A nanobody against a Planctomycetota antibiotic biosynthesis monooxygenase

The target is a protein from Planctomycetota annotated as an antibiotic biosynthesis monooxygenase, or possibly one domain of it. The site lies where a helical stretch runs alongside beta strands, and the binder is a 118-residue nanobody. Every structure here, and every gain, loss or tie, comes from computation and not from measurement.

Target sequence: MKKKEAKNVITGFTHYTTKPGTGETFLFHCQAFMKQTRTESGCIHFELFQSHTCSTCFIIYHKWESAKVWEEHLNMKYTAEFINAINHIVDKVELIEASETPDTFV

Starting nanobody: QVQLVESGGGLVQAGGSLRLSCAASRSFFIFYTVGWYRQAPGKQRELVADIDTVGTTNYADSVKGRFTIARDNAKNTAYLQMNSLKPEDTAVYYCNARNQYNKDDELWGQGTQVTVSS

Co-folded model of the target and the binder:
């Protein structure tokens, strides 16, 4: 049986809305950022989604083995480079931290 | 709820130094402009210093060259180093965090007293 991973695991959903006409620019910057992020040993998931109904609406789903791994990710130079690169095209951003709900099936 | 917690206030003699800290309870600072406002008795709350998501700083004229703001996004903490303190710096100092992109997403701390005696 798996240990209670919710206690150690960091799960987040970062919702981006970018300015009109900037969706492709945002995707371009995300591709480099995702490649680098996925090489981090404590990165469990790092996935980009684009809304079917809003071409400038995106979600990054990200999951990390621990708070320490998440902190290390935030300290990476390419994380700062990504934030700097998208700063002028972002209209809204929200980071939602979450936990999986309990699963009672055996 | 996310909360901002200030620390580092107190009583200090003129010419002394204090360092204020502002910590968030959860990961969120990466997209926020973070800073301090202060309010002296009988006065309006005024901006002291802030620092945006890319590290650009802004200071009130009255504190330039004496105060330094910094942030540590991994620790969800911002710091205000206050040097060469004057009696007119006496106030309650409030940490503020506002989402740099979302107009209505703003948080305030409860405040920490700084008292500078002559």
């Amino acid at each position: 049986m798996k240990k209670k991973e919710a206690k150690n695991v960091i799960t987040g959903f970062t919702h981006y809305t970018t300015k009109p006409g900037t969706g492709e620019t945002f995707l371009f910057h995300c591709q480099a950022f995702m490649k680098q992020t996925r090489t981090e040993s404590g990165c469990i998931h790092f996935e980009l989604f684009q809304s079917h109904t809003c071409s400038t609406c995106f979600i990054i789903y990200h999951k990390w083995e621990s708070a320490k791994v998440w902190e290390e990710h935030l300290n990476m130079k390419y994380t700062a480079e990504f934030i700097n690169a998208i700063n002028h095209i972002v209209d809204k951003v929200e980071l939602i931290e979450a936990s999986e709900t309990p699963d009672t099936f055996v | 709820q996310v909360q901002l917690v200030e620390s580092g206030g107190g009583l200090v003699q003129a010419g002394g130094s204090l360092r204020l800290s502002c910590a968030a309870s959860r990961s969120f600072f990466i997209f926020y402009t973070v800073g301090w406002y202060r309010q002296a008795p009988g006065k309006q709350r005024e901006l002291v210093a802030d620092i945006d998501t890319v590290g650009t700083t802004n200071y009130a004229d009255s504190v330039k060259g004496r105060f330094t703001i910094a942030r540590d996004n991994a620790k969800n903490t911002a710091y205000l180093q206050m040097n060469s303190l004057k009696p007119e710096d006496t106030a309650v100092y409030y940490c503020n965090a506002r989402n740099q992109y979302n107009k209505d997403d703003e948080l305030w701390g409860q405040g920490t007293q700084v008292t500078v005696s002559s």

Numbering is sequential along each chain, with no antibody scheme applied. In the starting model, CDR1 residue Ser27 hydrogen bonds to the target's Trp70 and Glu97, Ile30 touches its Leu74, and Phe31 lies against its Thr14, Tyr16, Ile83 and Val93. CDR2 brings Val54 to the target's Asn84 and Asn87, while CDR3 residues 99 to 102 meet its Asn87, Val90, Lys92 and Val93. Each step makes one or more replacements in the parent, meaning the best nanobody so far.

If R26D is tested, it should come out behind the parent. Arg26 in CDR1 only grazes the target's Glu97, and the aspartate variant finds no reliable pose. Putting a negative charge in place of a positive one near a glutamate may turn a weak attraction into repulsion.

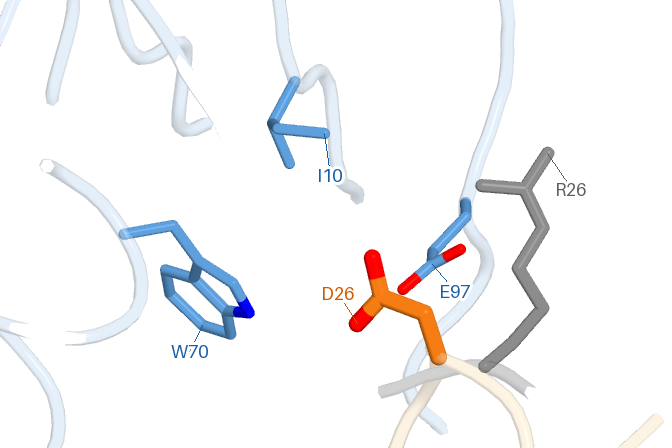
R26D laid onto the parent's pose near target Ile10, Trp70 and Glu97, with the old side chain gray, the new one orange and target residues blue. Here and below, any dashes link polar atoms that lie close in one sampled model; the text follows the consensus of the predictions, so the two can differ.

The T53Y variant's predicted engagement with the target fades. Thr53 in CDR2 sits at the edge of contact with the target's Ile83 and Asn87, and with tyrosine the complex cannot be placed confidently. A large ring may not fit so close to the helix.

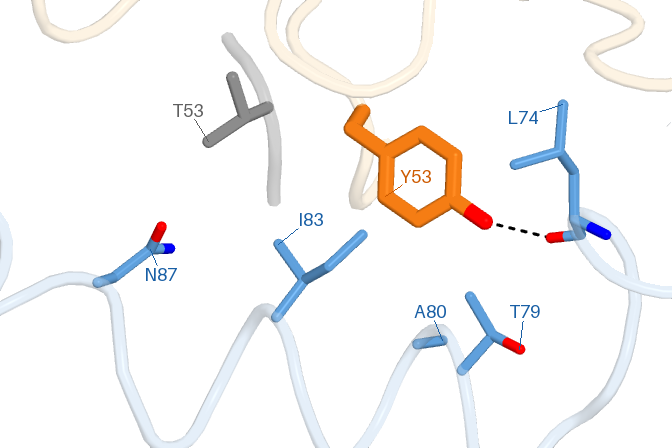
T53Y with target Leu74, Thr79, Ala80, Ile83 and Asn87.

Introduced together, S27E, V54L and N99S produce a large loss in predicted binding, and no dependable pose remains. They alter Ser27's hydrogen-bonding side chain, Val54 beside the target's asparagines, and Asn99, which bonds to the backbone of target Val93. A glutamate facing the target's Glu97 is a plausible liability, but the replacements cannot be judged separately.

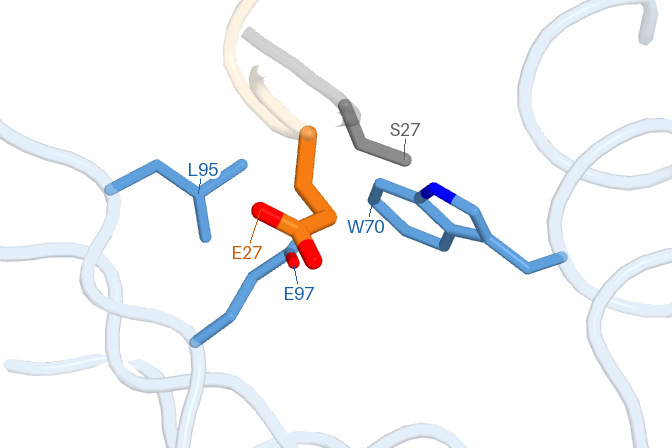
S27E laid onto the parent's pose, with target Trp70, Leu95 and Glu97.

I30L is expected to make the nanobody bind about as well as before. The side chain trades the target's Leu74 for its Ile83, and the binder's Ser27 loses a hydrogen bond to target Glu97. One hydrophobic contact seems to substitute for another, and Ile30 stays.

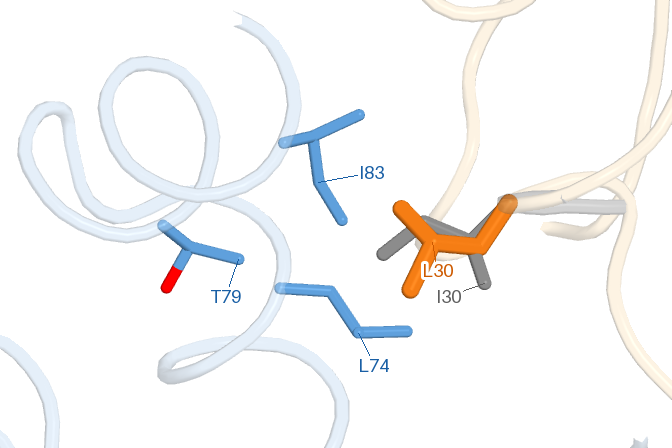
I30L with target Leu74, Thr79 and Ile83.

Per the model, D52N, V54P and Y101M together probably boost affinity, and this variant becomes the parent. Residue 52 makes no lasting target contact in either form, and Pro54 keeps the target's Asn84 but leaves Asn87. Tyr101 hydrogen bonds to target Asn87 and lies against Val90, Lys92 and Val93; Met101 rests on Asn87 and both valines, a surface suited to a flexible nonpolar chain.

Elsewhere, the binder's Thr53 settles against target Ala80 and Ile83, and its framework Ala74 gains a backbone hydrogen bond to target Asn75. Ser27 loosens its hold on the target's Trp70 and Glu97, and Phe31 leaves its Tyr16. The nanobody appears to reseat toward the helices, though no single replacement can take the credit.

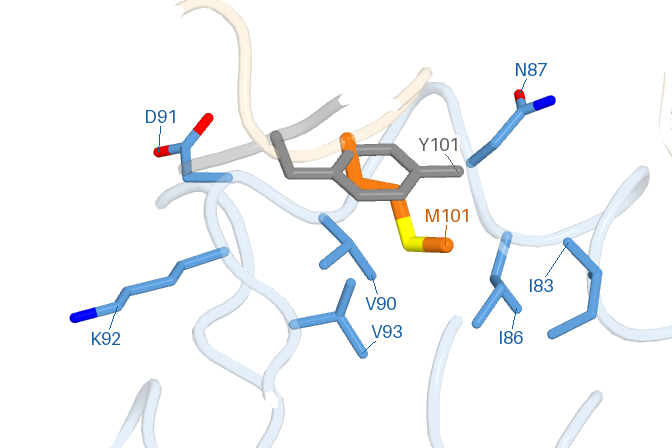
Y101M with target Ile83, Ile86, Asn87, Val90, Lys92 and Val93.

F28L should come out level with the new parent. Phenylalanine and leucine both lean on the target's Leu95, so this contact apparently does not need an aromatic ring. Phe28 is retained.

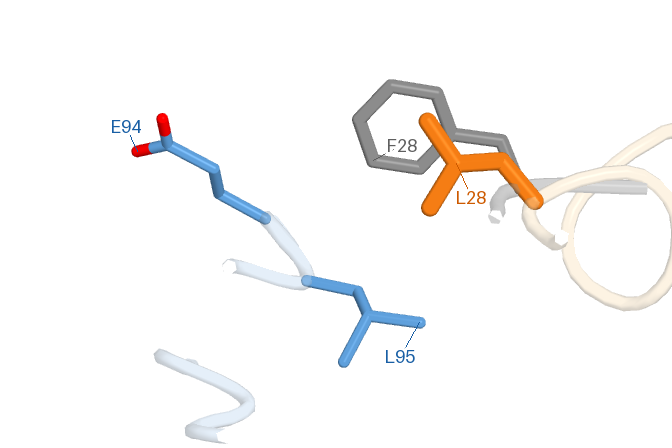
F28L with target Glu94 and Leu95.

With P54V, engagement likely remains steady. Valine adds the target's Ala80 and Glu81 to the Asn84 contact, and the binder's Ser27 recovers its hydrogen bond to target Glu97, without any net benefit. Pro54 stays, but this reversal suggests that proline is not essential to the earlier gain.

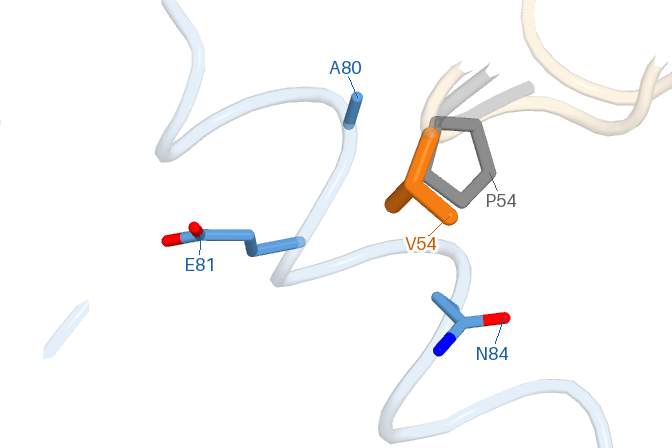
P54V with target Ala80, Glu81 and Asn84.

Combining F28Y, Q100L and N102L produces a large computed loss in binding, with no trustworthy pose. In the parent, Phe28 touches target Leu95, Gln100 brushes Asn87, and Asn102 lies along Lys92 while hydrogen bonding to the Val93 backbone. Leucine's side chain cannot make hydrogen bonds, which may matter at that strand, although any of the replacements could be responsible.

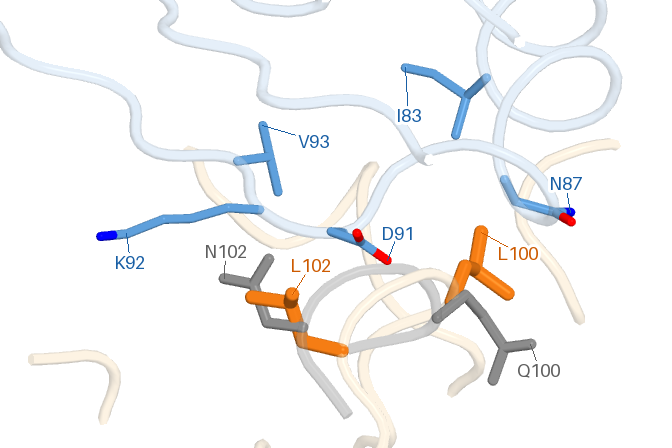
N102L and Q100L with target Ile83, Asn87, Asp91, Lys92 and Val93.

F31Y makes the nanobody bind worse in the prediction. Tyrosine keeps phenylalanine's contacts with the target's Ile83 and Val93, and the binder's Met101 even picks up target Ile83 and Ile86. The contacts do not explain the loss; perhaps the hydroxyl is costly to bury among hydrophobic side chains.

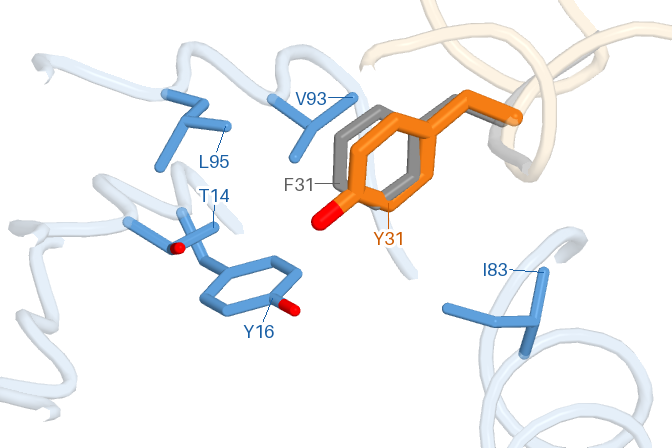
F31Y with target Thr14, Tyr16, Ile83, Val93 and Leu95.

According to the model, T53I, P54V and M101P together lower affinity sharply, and the pose becomes uncertain. P54V is neutral alone, so suspicion falls on the other replacements. Isoleucine adds bulk where Thr53 meets target Ala80 and Ile83, while proline constrains CDR3 and lacks methionine's reach toward target Asn87, Val90 and Val93.

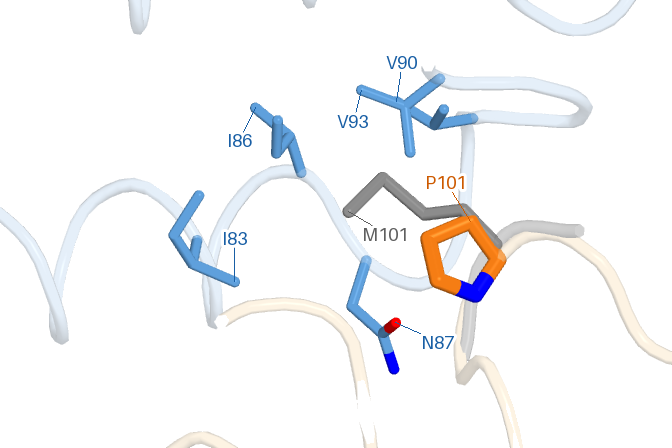
M101P with target Ile83, Ile86, Asn87, Val90 and Val93.

A variant carrying F28I, N52L and P54M should fall far behind the parent. Ile28 still touches the target's Leu95, Leu52 stays clear of the target as Asn52 does, and Met54 extends from target Asn84 to Ala80 and Glu81. Nothing in these contacts accounts for the drop, and a broader footprint is evidently no guarantee of improvement.

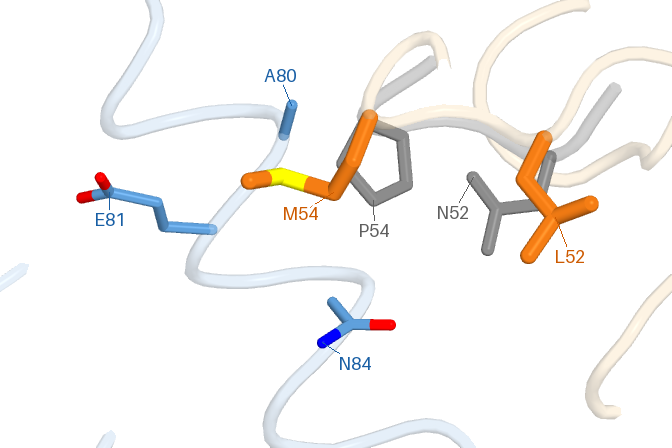
P54M and N52L with target Ala80, Glu81 and Asn84.

The N102S variant's modelled engagement weakens. Serine preserves both the contact with target Lys92 and the hydrogen bond to the Val93 backbone, and the binder's Met101 adds target Ile86. The cause is not visible in the contacts, though asparagine's longer amide side chain may fit the strand better.

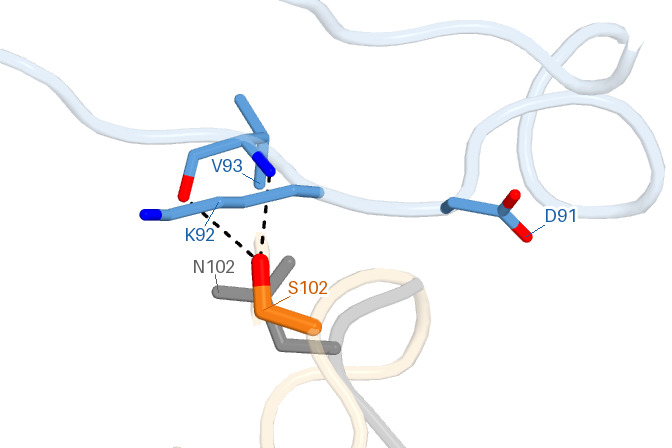
N102S with target Asp91, Lys92 and Val93.

Introduced into the parent, S27G produces a predicted gain in binding and is carried forward. By now Ser27 only skims the target's Leu95 and Glu97, and glycine makes no persistent contact at all. Its neighbors benefit, with Phe28 reaching target Glu97 and Phe31 reaching target Leu95. Removing the side chain probably gives CDR1 the room or backbone freedom to lay both rings against the strand.

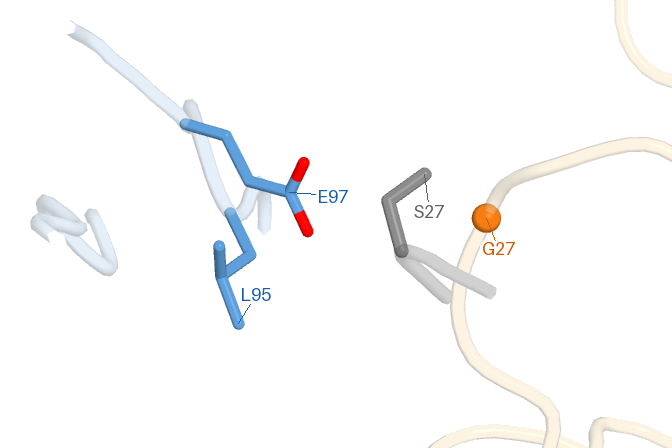
S27G with target Leu95 and Glu97.

F31L is expected to make this new parent bind far worse. Leucine holds the target's Ile83 and Val93 but lets go of Leu95, and the binder's Phe28 slips off target Glu97. The contacts gained with Gly27 thus disappear, suggesting that the full ring is needed to span helix and strand.

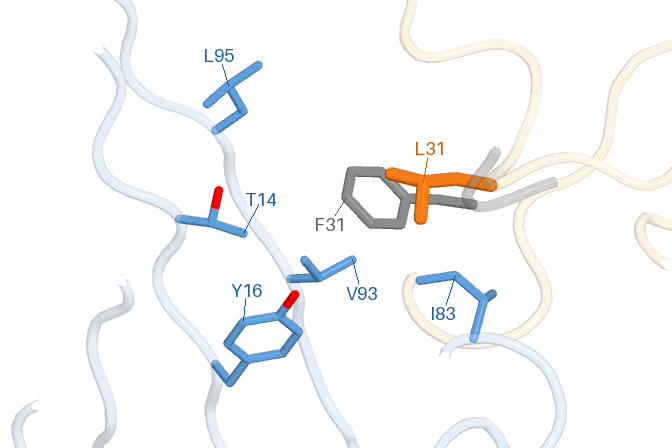
F31L with target Thr14, Tyr16, Ile83, Val93 and Leu95.

Per the model, F28W, I30L and T53G together cut affinity steeply. Phe28 lies against the target's Trp70, Leu95 and Glu97; tryptophan gives up Glu97 and adds Thr14 and Leu74. Ile30, which now touches target Thr79, spreads as leucine onto Ala80 and Ile83. Gly53 loses threonine's Ile83 contact and scarcely reaches Ala80, while the binder's Gln100 leaves target Asn87. Extra bulk in CDR1 may displace the other loops, or Thr53 may be missed, but this step cannot distinguish the two.

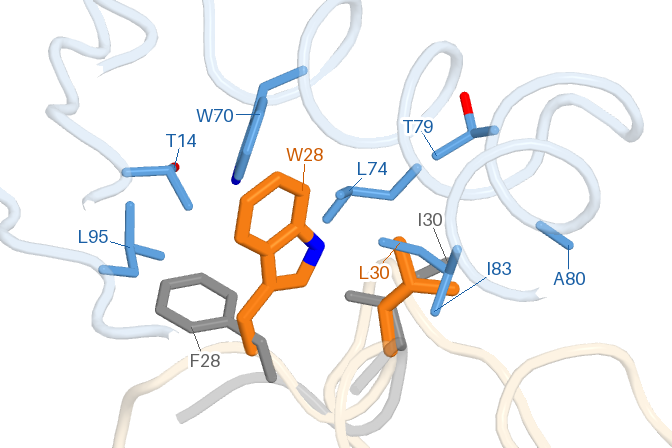
F28W and I30L with target Thr14, Trp70, Leu74, Thr79, Ala80, Ile83 and Leu95.

If N102Y is tested, it should trail the parent by a wide margin. Asn102 fits against the target's Lys92 and the backbone of Val93, whereas the tyrosine variant yields no convincing pose. The ring is probably too large for this close approach to the strand.

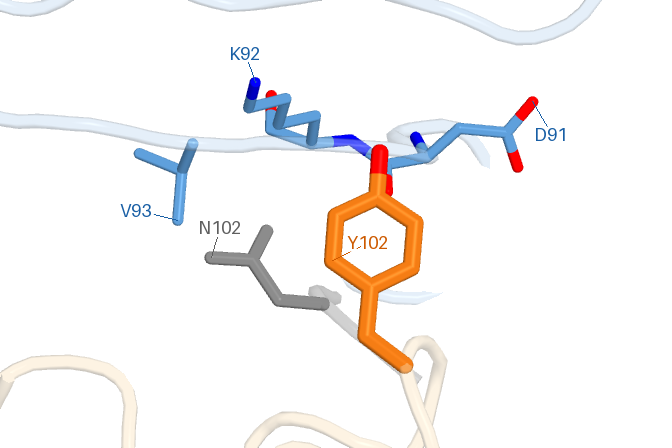
N102Y laid onto the parent's pose, with target Asp91, Lys92 and Val93.

With N102T, engagement likely fades. Threonine, like serine, keeps the target's Lys92 and the bond to its Val93 backbone. The binder's Met101 gains target Ile83 and Ile86 while Gln100 loses Asn87, hinting at a shift in CDR3. A hydrogen bond alone seems insufficient here, and asparagine's particular length and shape may matter.

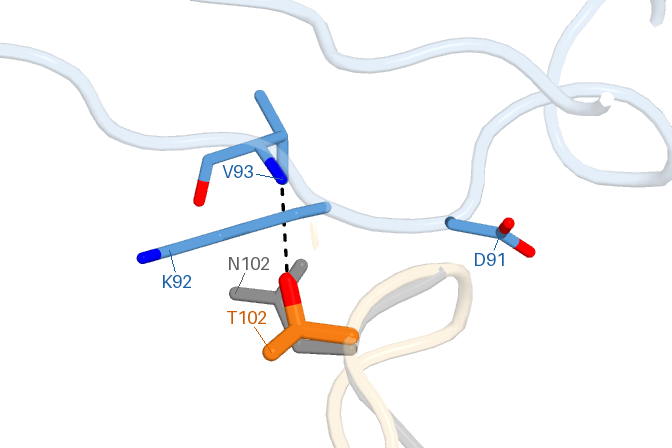
N102T with target Asp91, Lys92 and Val93.

Together, I30N, F31M and M101F produce a large loss in predicted binding, leaving no well-defined pose. They put a polar amide where Ile30 meets target Thr79, remove the ring spanning target Ile83, Val93 and Leu95, and place a stiffer side chain by target Asn87, Val90 and Val93. The result fits the sensitivity of position 31 without isolating it.

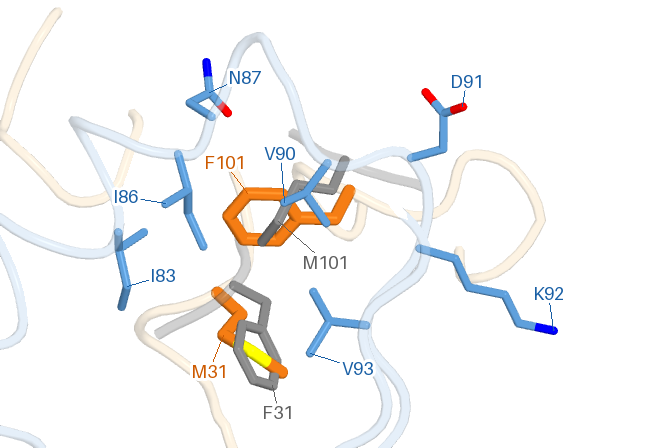
M101F and F31M with target Ile83, Ile86, Asn87, Val90, Lys92 and Val93.

F31P is predicted to make the nanobody bind much worse, and the model no longer settles on a pose. Proline is unlikely to cover the target's Ile83, Val93 and Leu95 as phenylalanine does, and it may also distort the CDR1 backbone.

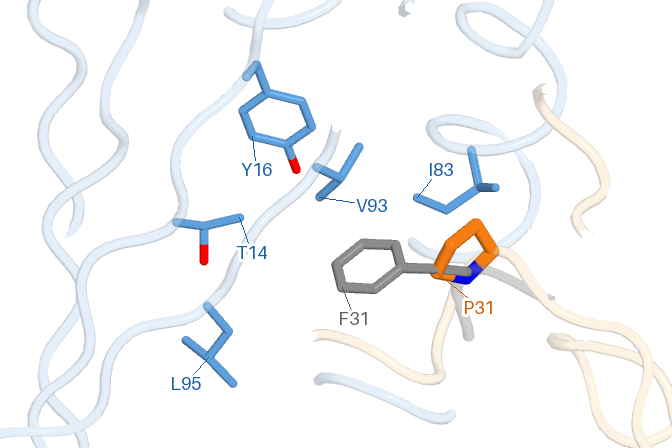
F31P with target Thr14, Tyr16, Ile83, Val93 and Leu95.

The best design overall carries S27G, D52N, V54P and Y101M. Its predicted binding is far better than that of the starting nanobody, with moderate confidence in the modelled interface.

Final nanobody: QVQLVESGGGLVQAGGSLRLSCAASRGFFIFYTVGWYRQAPGKQRELVADINTPGTTNYADSVKGRFTIARDNAKNTAYLQMNSLKPEDTAVYYCNARNQMNKDDELWGQGTQVTVSS

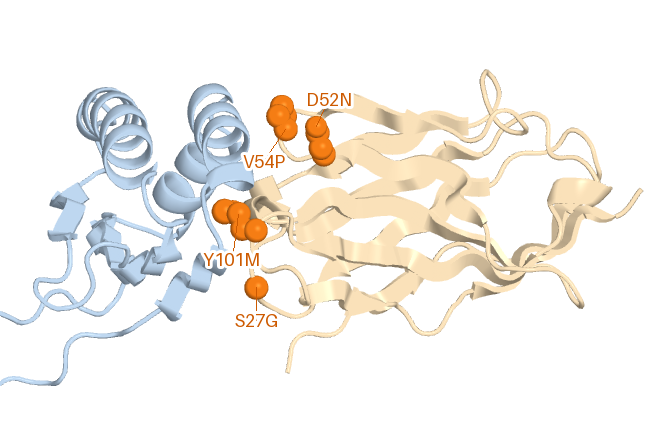
The whole final complex, with the target pale blue, the binder pale orange and the side chains that differ from the start as orange spheres.

The predictions favor a binder that covers the hydrophobic surface between the target's helices and strands. Phenylalanine at binder position 31, across target Ile83, Val93 and Leu95, is the clearest preference, since tyrosine, leucine and proline all do worse. Glycine at 27 appears to help that ring settle. Hydrophobic residues at 28 and 30 flank it, and leucine is tolerated at either in the earlier parents. In CDR3, position 102 prefers asparagine against target Lys92 and the Val93 backbone, over serine, threonine or tyrosine. Methionine at 101 suits the target's Asn87, Val90 and Val93, although its benefit, like that of Asn52, is seen only in combination.

Along the helices, the favored arrangement has a compact threonine at 53 against target Ala80 and Ile83, proline or valine at 54 against Asn84, and framework Ala74 beside target Glu71, Leu74 and Asn75. The predictions argue against an acidic residue at 26 near target Glu97, tyrosine at 53 or 102, and any assumption that more contacts mean tighter binding.